The binder covers a patch of helices and adjoining loops on a PF11372 domain protein from Bacillota, where hydrophobic side chains lie among polar and charged ones.

Target: MQTITKHELQKMGFGPSQSADIVRRAKIYLVNKGYGYYSSKRLGRVPLSSVEHILGFPIDTKELEEKHHHA

Starting antibody Fv: VH: EVQLVQSGAEVKKPGASVKVSCKASGYTDTQAVIHWVRQAPGQGLEWIGGINTYYGHAKYRRKFQGRVTMTADTSTSTVYMELSSLRSEDTAVYYCTRQLVLRDDIGFDYWGQGTLVTVSS VL: DVQVTQSPSSLSASVGDRVTITCRSSQSLLDSFGDNLLSWYLHKPGKAPQLLIYGASNRASGVPDRFSGSGSGTDFTLTISSLQPEDFATYYCLQTRYSPPTFGQGTKVEIK

Co-folded model of the target and the binder:
């Protein structure tokens, strides 16, 4: 299962506040679907699919893979 | 009441660009994607792309990548779709339509009235 | 791209007939939460498409009881139990589980 943080969202072009808000809403969505694990305020990594749900689109993971391969 | 109101019909020459607007009303606190769907004469419905109006994040169908740009102006609740390098096969009725983000089981629930774009030489 | 294929492409029917349209997806549309991300639309010339059914089986607000949807995974059916004059139109299914969203090719329901 692929996961994502606000920092990776920022690298994709989202602003700092937007990135934090996306992760926060993804956690709320997951809790509402029965995944109580994501109620922790300290948890900053969420499933990629939950963020895709909040945005309404799949996220192109090429940008994330390219950064890992070019480090 | 939710309404999506589109700009009027356009006549363009090949190679030009067109920019169609879609103004949303009747919802303000609900996150949504505005999708664009077209129907060419004698053809079915074709998805072009969509934009999350809250975050400004857009996605396009591969065949339109590089020719289409979608933008949102949250201050006026208006989404724009710009299609460039127009060809005659781009002649179609273009619809904007809404998908609620947090109601993930709902499809495209409200539709604009459509905008006829005619590309003729 | 995930293909959704409708059958038939067209049909002729009389007012009062039961009409059945199928939609088959090349991949399962059932998500991990148990929702089928398939919807049905009615489209008449000169008008915007209208959502009829979402989540494979839920009628949208204001849609008459004669419209029903069924199926799960890859095989889905739209049924009109007693066709009315206003139901002569083209019907589309749409999958929204996978990007890009894809419509079926349409089923034209014509008067006999």
């Amino acid at each position: 299962m692929q996961t994502i943080t606000k920092h990776e969202l920022q690298k994709m072009g989202f602003g700092p506040s937007q990135s934090a808000d996306i992760v926060r809403r993804a956690k709320i969505y997951l809790v509402n679907k029965g995944y109580g694990y994501y109620s922790s305020k300290r948890l900053g990594r969420v499933p990629l699919s939950s963020v895709e749900h909040i945005l309404g689109f799949p996220i192109d993971t090429k940008e994330l893979e390219e950064k890992h391969h070019h480090a | 009441e939710v309404q999506l109101v589109q700009s009027g019909a356009e006549v363009k020459k090949p190679g030009a660009s067109v920019k169609v607007s879609c103004k949303a009303s009747g919802y303000t606190d609900t996150q949504a994607v505005i999708h664009w769907v077209r129907q060419a004469p004698g053809q079915g419905l074709e998805w072009i792309g969509g934009i999350n109006t809250y975050y400004g994040h857009a996605k396009y169908r591969r065949k339109f990548q590089g020719r289409v740009t979608m933008t949102a102006d949250t201050s006026t609740s208006t989404v724009y779709m710009e299609l460039s390098s127009l060809r005659s096969e781009d002649t179609a009725v273009y619809y904007c339509t809404r998908q609620l983000v947090l109601r993930d089981d709902i499809g495209f629930d409200y539709w604009g009235q459509g905008t006829l774009v005619t590309v003729s030489s | 791209d995930v293909q959704v294929t409708q059958s038939p492409s067209s049909l002729s029917a009389s007012v009062g007939d039961r009409v059945t349209i199928t939609c088959r997806s090349s991949q399962s549309l059932l998500d991990s939460f148990g929702d089928n991300l398939l919807s049905w639309y009615l489209h008449k010339p000169g008008k915007a498409p209208q959502l009829l059914i979402y989540g494979a089986s839920n009628r949208a607000s204001g849609v008459p009881d004669r419209f029903s949807g069924s199926g799960s995974g890859t095989d889905f059916t739209l049924t009109i139990s007693s066709l009315q004059p206003e139901d002569f139109a083209t019907y589309y299914c749409l999958q929204t589980r996978y990007s890009p969203p894809t419509f079926g090719q349409g089923t034209k329901v014509e008067i006999k």

Structures and outcomes alike are computed, and none has been tested by experiment. Residues are numbered sequentially along each chain. Each mutant is built on, and compared with, the incumbent: the best design so far.

## Mutant 1

Problem: Heavy-chain Tyr54 rests on target Arg25, and light-chain Phe33 on target Tyr29, Lys33 and Tyr35. What follows from heavy-chain Y54E with light-chain F33D?

Solution: The mutant is predicted to bind worse. It has no reliable pose, but acids probably cannot replace the aromatic packing, even beside basic residues. Either change could be responsible.

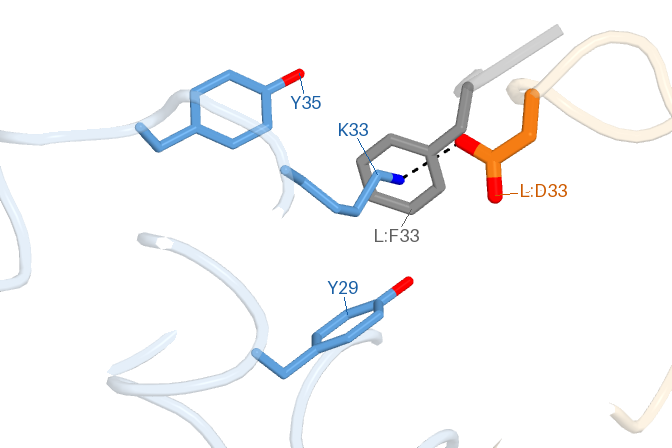
Light-chain F33D, old side chain gray and new orange, with target Tyr29, Lys33 and Tyr35 in blue. Only one of the repeated predictions is pictured each time, with dashes for its possible hydrogen bonds; the text counts only contacts that most of the models share.

## Mutant 2

Problem: Heavy-chain Asp29 in CDR-H1 makes no lasting contact. What if heavy-chain D29F accompanies light-chain F33L, replacing the ring against target Tyr29, Lys33 and Tyr35?

Solution: The pair scores level with the incumbent, which stays. Heavy-chain Phe29 finds no steady partner, and light-chain Leu33 only grazes target Tyr29, so the light-chain ring seems dispensable.

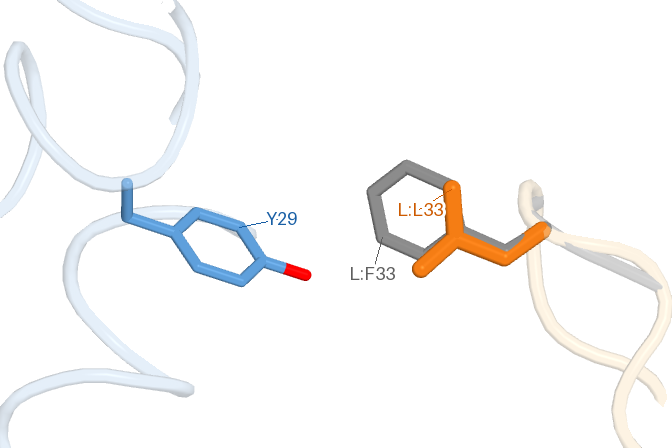
Light-chain F33L with target Tyr29.

## Mutant 3

Problem: Heavy-chain Gly50 in CDR-H2 just reaches target Phe57. How does G50I fare?

Solution: It underperforms in silico. No dependable pose emerges; a branched side chain may crowd the interface or neighboring binder residues.

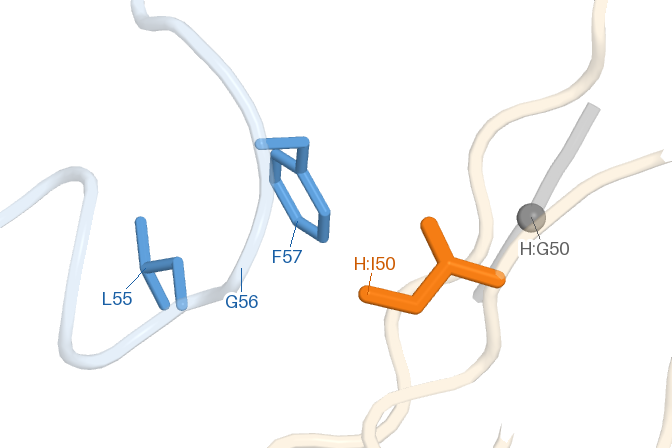
Heavy-chain G50I with target Leu55, Gly56 and Phe57.

## Mutant 4

Problem: Heavy-chain Tyr55 lies against target Gln18, Ile22, Ile54 and Leu55, hydrogen-bonding to Gln18 and Asp21. Heavy-chain Asp104 forms a salt bridge with target Lys33 and a hydrogen bond with His53. What do Y55N and D104V do together?

Solution: They score far below the incumbent. The complex cannot be modelled confidently. Losing both the ring's packing and the charge pair is a plausible cause, though their shares are unknown.

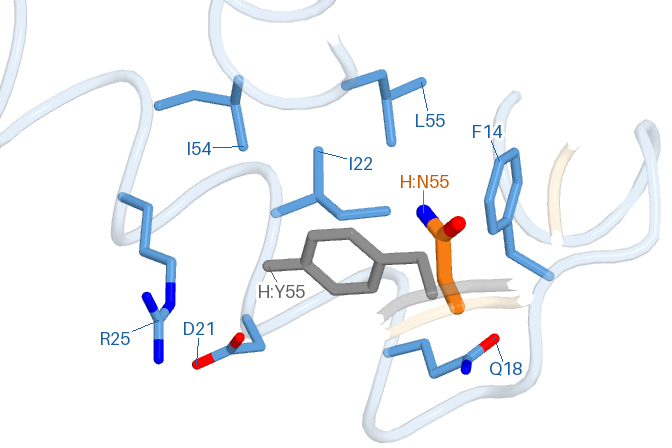
Heavy-chain Y55N with target Gln18, Asp21, Ile22, Ile54 and Leu55.

## Mutant 5

Problem: Heavy-chain His57 in CDR-H2 sits against target Phe14 and Phe57. What is the effect of H57D?

Solution: The change is computed to be strongly unfavorable. The pose is uncertain, but a carboxylate between two phenyl rings would probably shed water without gaining a polar partner.

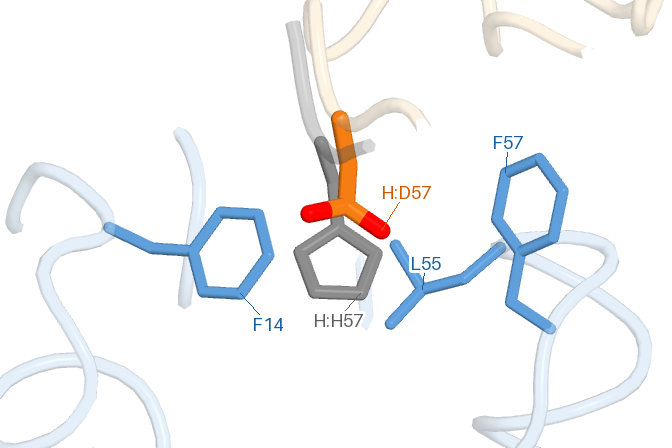
Heavy-chain H57D with target Phe14, Leu55 and Phe57.

## Mutant 6

Problem: Heavy-chain Ile51 brushes target Phe57, while light-chain Ser99 in CDR-L3 meets target Pro58. How does heavy-chain I51H with light-chain S99W compare?

Solution: Predicted binding is about the same, and neither is kept. Heavy-chain His51 has no stable contact, while light-chain Trp99 covers target Pro58 and Asp60. The added contact may be worth little, or the changes may cancel.

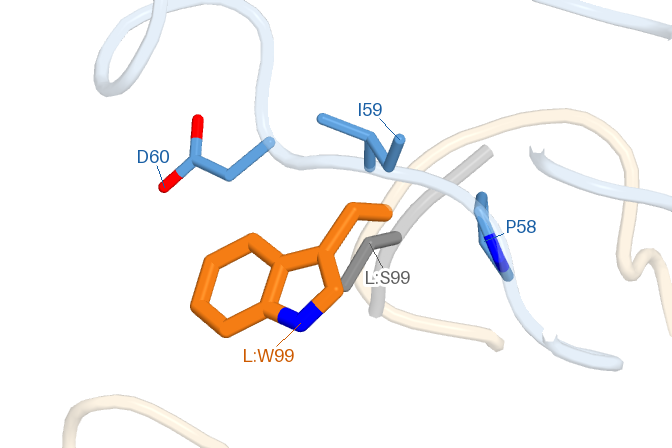
Light-chain S99W with target Pro58, Ile59 and Asp60.

## Mutant 7

Problem: Heavy-chain Val101 in CDR-H3 touches target Ile54, as does heavy-chain Tyr55, which also bonds to target Gln18 and Asp21. What comes of Y55M with V101H?

Solution: This mutant is predicted to bind far worse, and yields no trustworthy pose. Methionine lacks tyrosine's ring and hydroxyl, and histidine may be too bulky or polar for target Ile54; either could account for it.

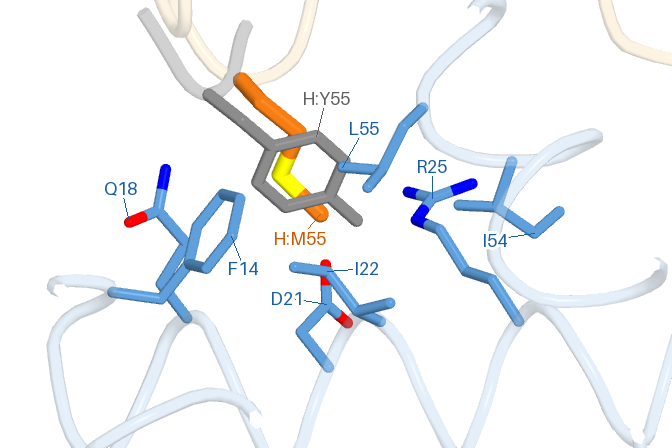
Heavy-chain Y55M with target Gln18, Asp21, Ile22, Ile54 and Leu55.

## Mutant 8

Problem: Heavy-chain Gln31 skims target Arg25 and Ile54, and light-chain Phe33 in CDR-L1 contacts target Tyr29, Lys33 and Tyr35. Where does heavy-chain Q31W with light-chain F33N rank?

Solution: It scores below the incumbent, with its placement unresolved. As in mutant 1, a small polar residue may suit the light-chain site poorly, although the bulky tryptophan could also be at fault.

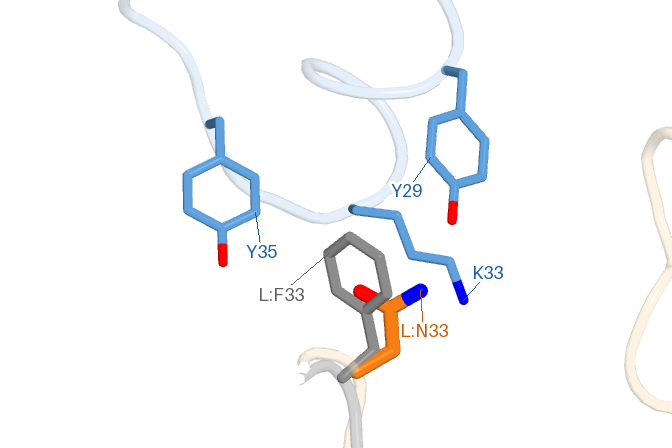
Light-chain F33N with target Tyr29, Lys33 and Tyr35.

## Mutant 9

Problem: Heavy-chain His57 contacts target Phe14 and Phe57. What does H57F do?

Solution: It outperforms the starting design in silico and becomes the incumbent. The new ring keeps both partners and adds target Leu55. Together with the aspartate result, this suggests a hydrophobic patch that prefers a nonpolar ring.

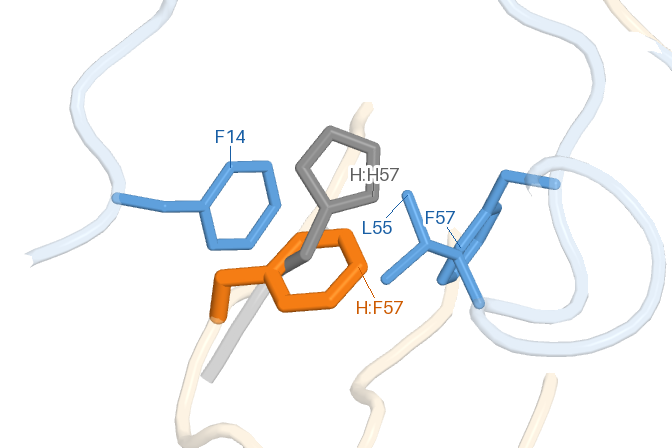
Heavy-chain H57F with target Phe14, Leu55 and Phe57.

## Mutant 10

Problem: Light-chain Ser99 leans on target Pro58. What happens with S99Q?

Solution: The change is computed to be neutral and is set aside. Glutamine meets the same proline, so its extra length apparently adds little.

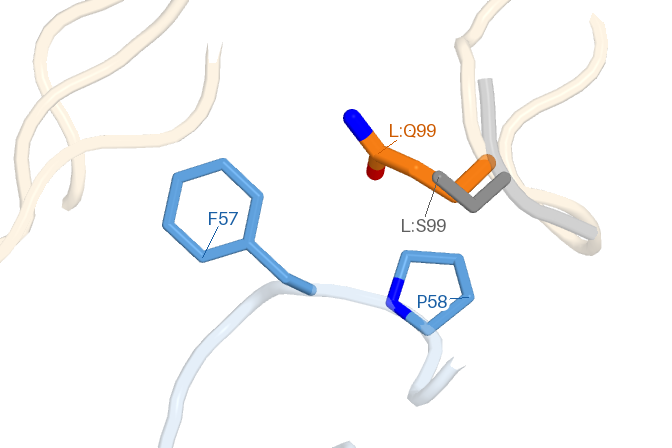
Light-chain S99Q with target Phe57 and Pro58.

## Mutant 11

Problem: In the incumbent, heavy-chain Leu102 in CDR-H3 presses against target Arg25 and Ile54, with a backbone hydrogen bond to His53. How does L102G fare?

Solution: It is predicted to bind better and is carried forward. Glycine bonds to target His53 backbone to backbone, while heavy-chain Gln31 gains packing against target Arg25, and heavy-chain Val101 against target Gly56. Removing the side chain probably lets the loops settle closer.

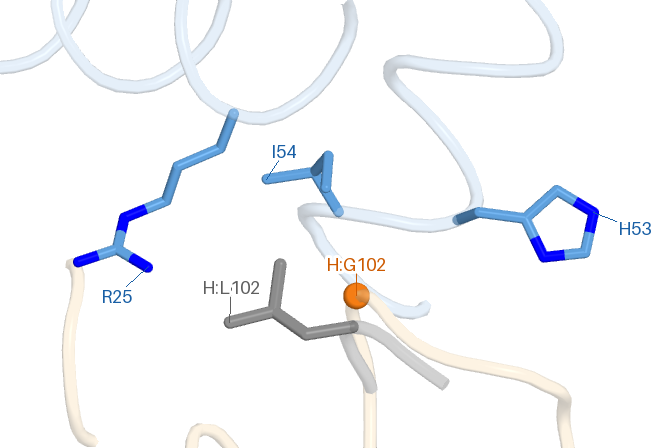
Heavy-chain L102G with target Arg25, His53 and Ile54.

## Mutant 12

Problem: Heavy-chain Val33 in CDR-H1 touches target Gly56 and Phe57. Light-chain Phe33 now contacts target Tyr29, Leu30, Lys33, Tyr35, Ser49, Ser50 and His53. What results from heavy-chain V33N with light-chain F33L?

Solution: The pair scores above the incumbent, and both are kept. Heavy-chain Asn33 hydrogen-bonds to the backbone of target Leu55. Light-chain Leu33 nestles among target Leu30, Lys33, Tyr35, Pro47, Ser49 and Ser50, with a backbone hydrogen bond to Tyr35.

Elsewhere, heavy-chain His35 gains contact with target Phe57, and heavy-chain Gln99 meets target Gly56 and bonds to its backbone. Heavy-chain Tyr55 loses target Ile54, and heavy-chain Asp104 loses its salt bridge. The new hydrogen bonds may outweigh these losses. F33L was part of a neutral pair earlier, but neither change is tested alone.

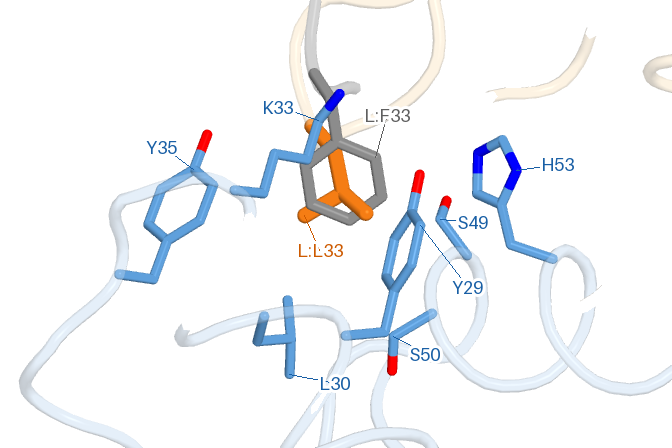
Light-chain F33L with target Tyr29, Leu30, Lys33, Tyr35, Ser49, Ser50 and His53.

## Mutant 13

Problem: Heavy-chain Tyr55 in CDR-H2 now lies against target Gln18, Ile22 and Leu55, hydrogen-bonding to Gln18, Asp21 and Arg25. What does Y55S alone do?

Solution: It underperforms by a wide margin in silico. Serine holds no steady contact and the binder shifts. Heavy-chain Asn52 and Phe57 lose their hold on target Leu55, and light-chain Leu33 loses its bond to target Tyr35. The tyrosine thus appears to anchor the wider interface.

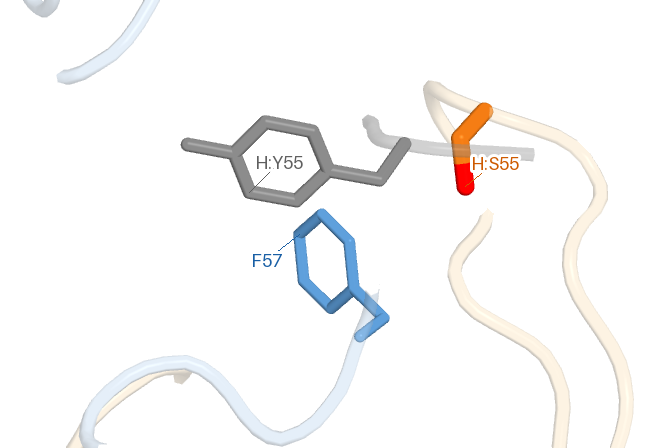
Heavy-chain Y55S with target Phe57.

## Mutant 14

Problem: Light-chain Tyr98 in CDR-L3 makes glancing contact with target Pro58. How does Y98V compare?

Solution: It scores about even, so the incumbent stands. Valine touches the proline just as lightly, suggesting that the ring contributes little here.

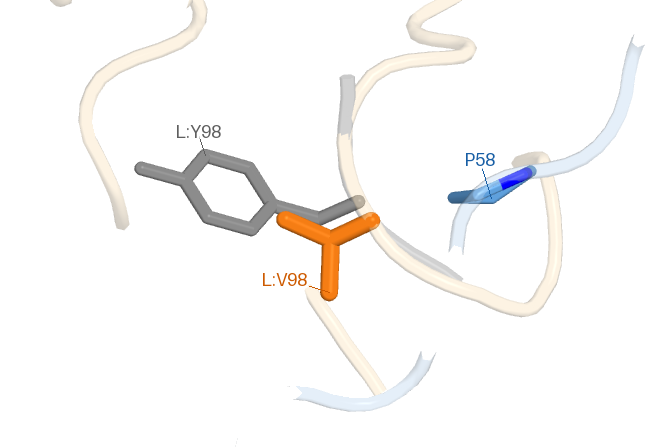
Light-chain Y98V with target Pro58.

## Mutant 15

Problem: Heavy-chain Arg103 grazes target Tyr29, while heavy-chain Tyr55 engages target Gln18, Asp21, Ile22, Arg25 and Leu55. What follows from Y55P with R103S?

Solution: The pair is computed to be unfavorable. Proline rests on target Phe14, Gln18 and Leu55 and keeps the backbone bond to Gln18, while serine still grazes target Tyr29. Heavy-chain Tyr54 gains a bond to target Asp21 and heavy-chain Asn33 reaches target Phe57, but light-chain Leu33 loses its bond to target Tyr35. Partial replacement of tyrosine's contacts may explain why the drop is smaller than with Y55S, though R103S could contribute.

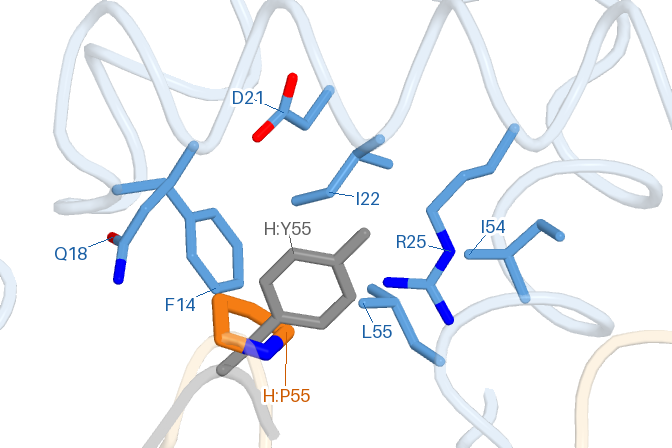
Heavy-chain Y55P with target Phe14, Gln18, Asp21, Ile22, Arg25 and Leu55.

## What the target wants

The best design is mutant 12, carrying heavy-chain V33N, H57F and L102G and light-chain F33L. It is predicted to bind far better than the start.

Final design: VH: EVQLVQSGAEVKKPGASVKVSCKASGYTDTQANIHWVRQAPGQGLEWIGGINTYYGFAKYRRKFQGRVTMTADTSTSTVYMELSSLRSEDTAVYYCTRQLVGRDDIGFDYWGQGTLVTVSS VL: DVQVTQSPSSLSASVGDRVTITCRSSQSLLDSLGDNLLSWYLHKPGKAPQLLIYGASNRASGVPDRFSGSGSGTDFTLTISSLQPEDFATYYCLQTRYSPPTFGQGTKVEIK

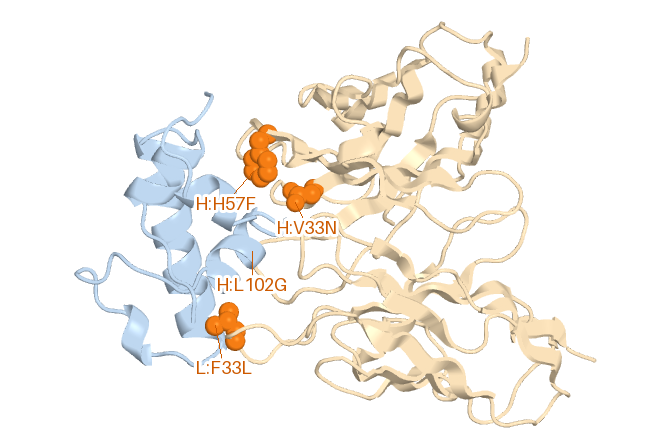
The final complex, target pale blue and binder pale orange, with side chains that differ from the start as orange spheres.

The predictions favor two aromatic anchors in CDR-H2. Heavy-chain Tyr55 combines packing with hydrogen bonds to target Asp21 and Arg25, and nonpolar heavy-chain Phe57 covers target Phe14, Leu55 and Phe57. Around them, the favored design bonds to the target's backbone through the amide side chains of heavy-chain Asn33, Asn52 and Gln99, and through compact heavy-chain Gly102.

On the light chain, the predictions lean toward a hydrophobic residue at position 33, though only paired changes support this, beside light-chain Asp35 and its salt bridge to target Lys33. Light-chain positions 98 and 99 appear tolerant. The predictions argue against replacing heavy-chain Tyr55, placing an acid at heavy-chain position 57, or putting bulky side chains at heavy-chain positions 50 and 102.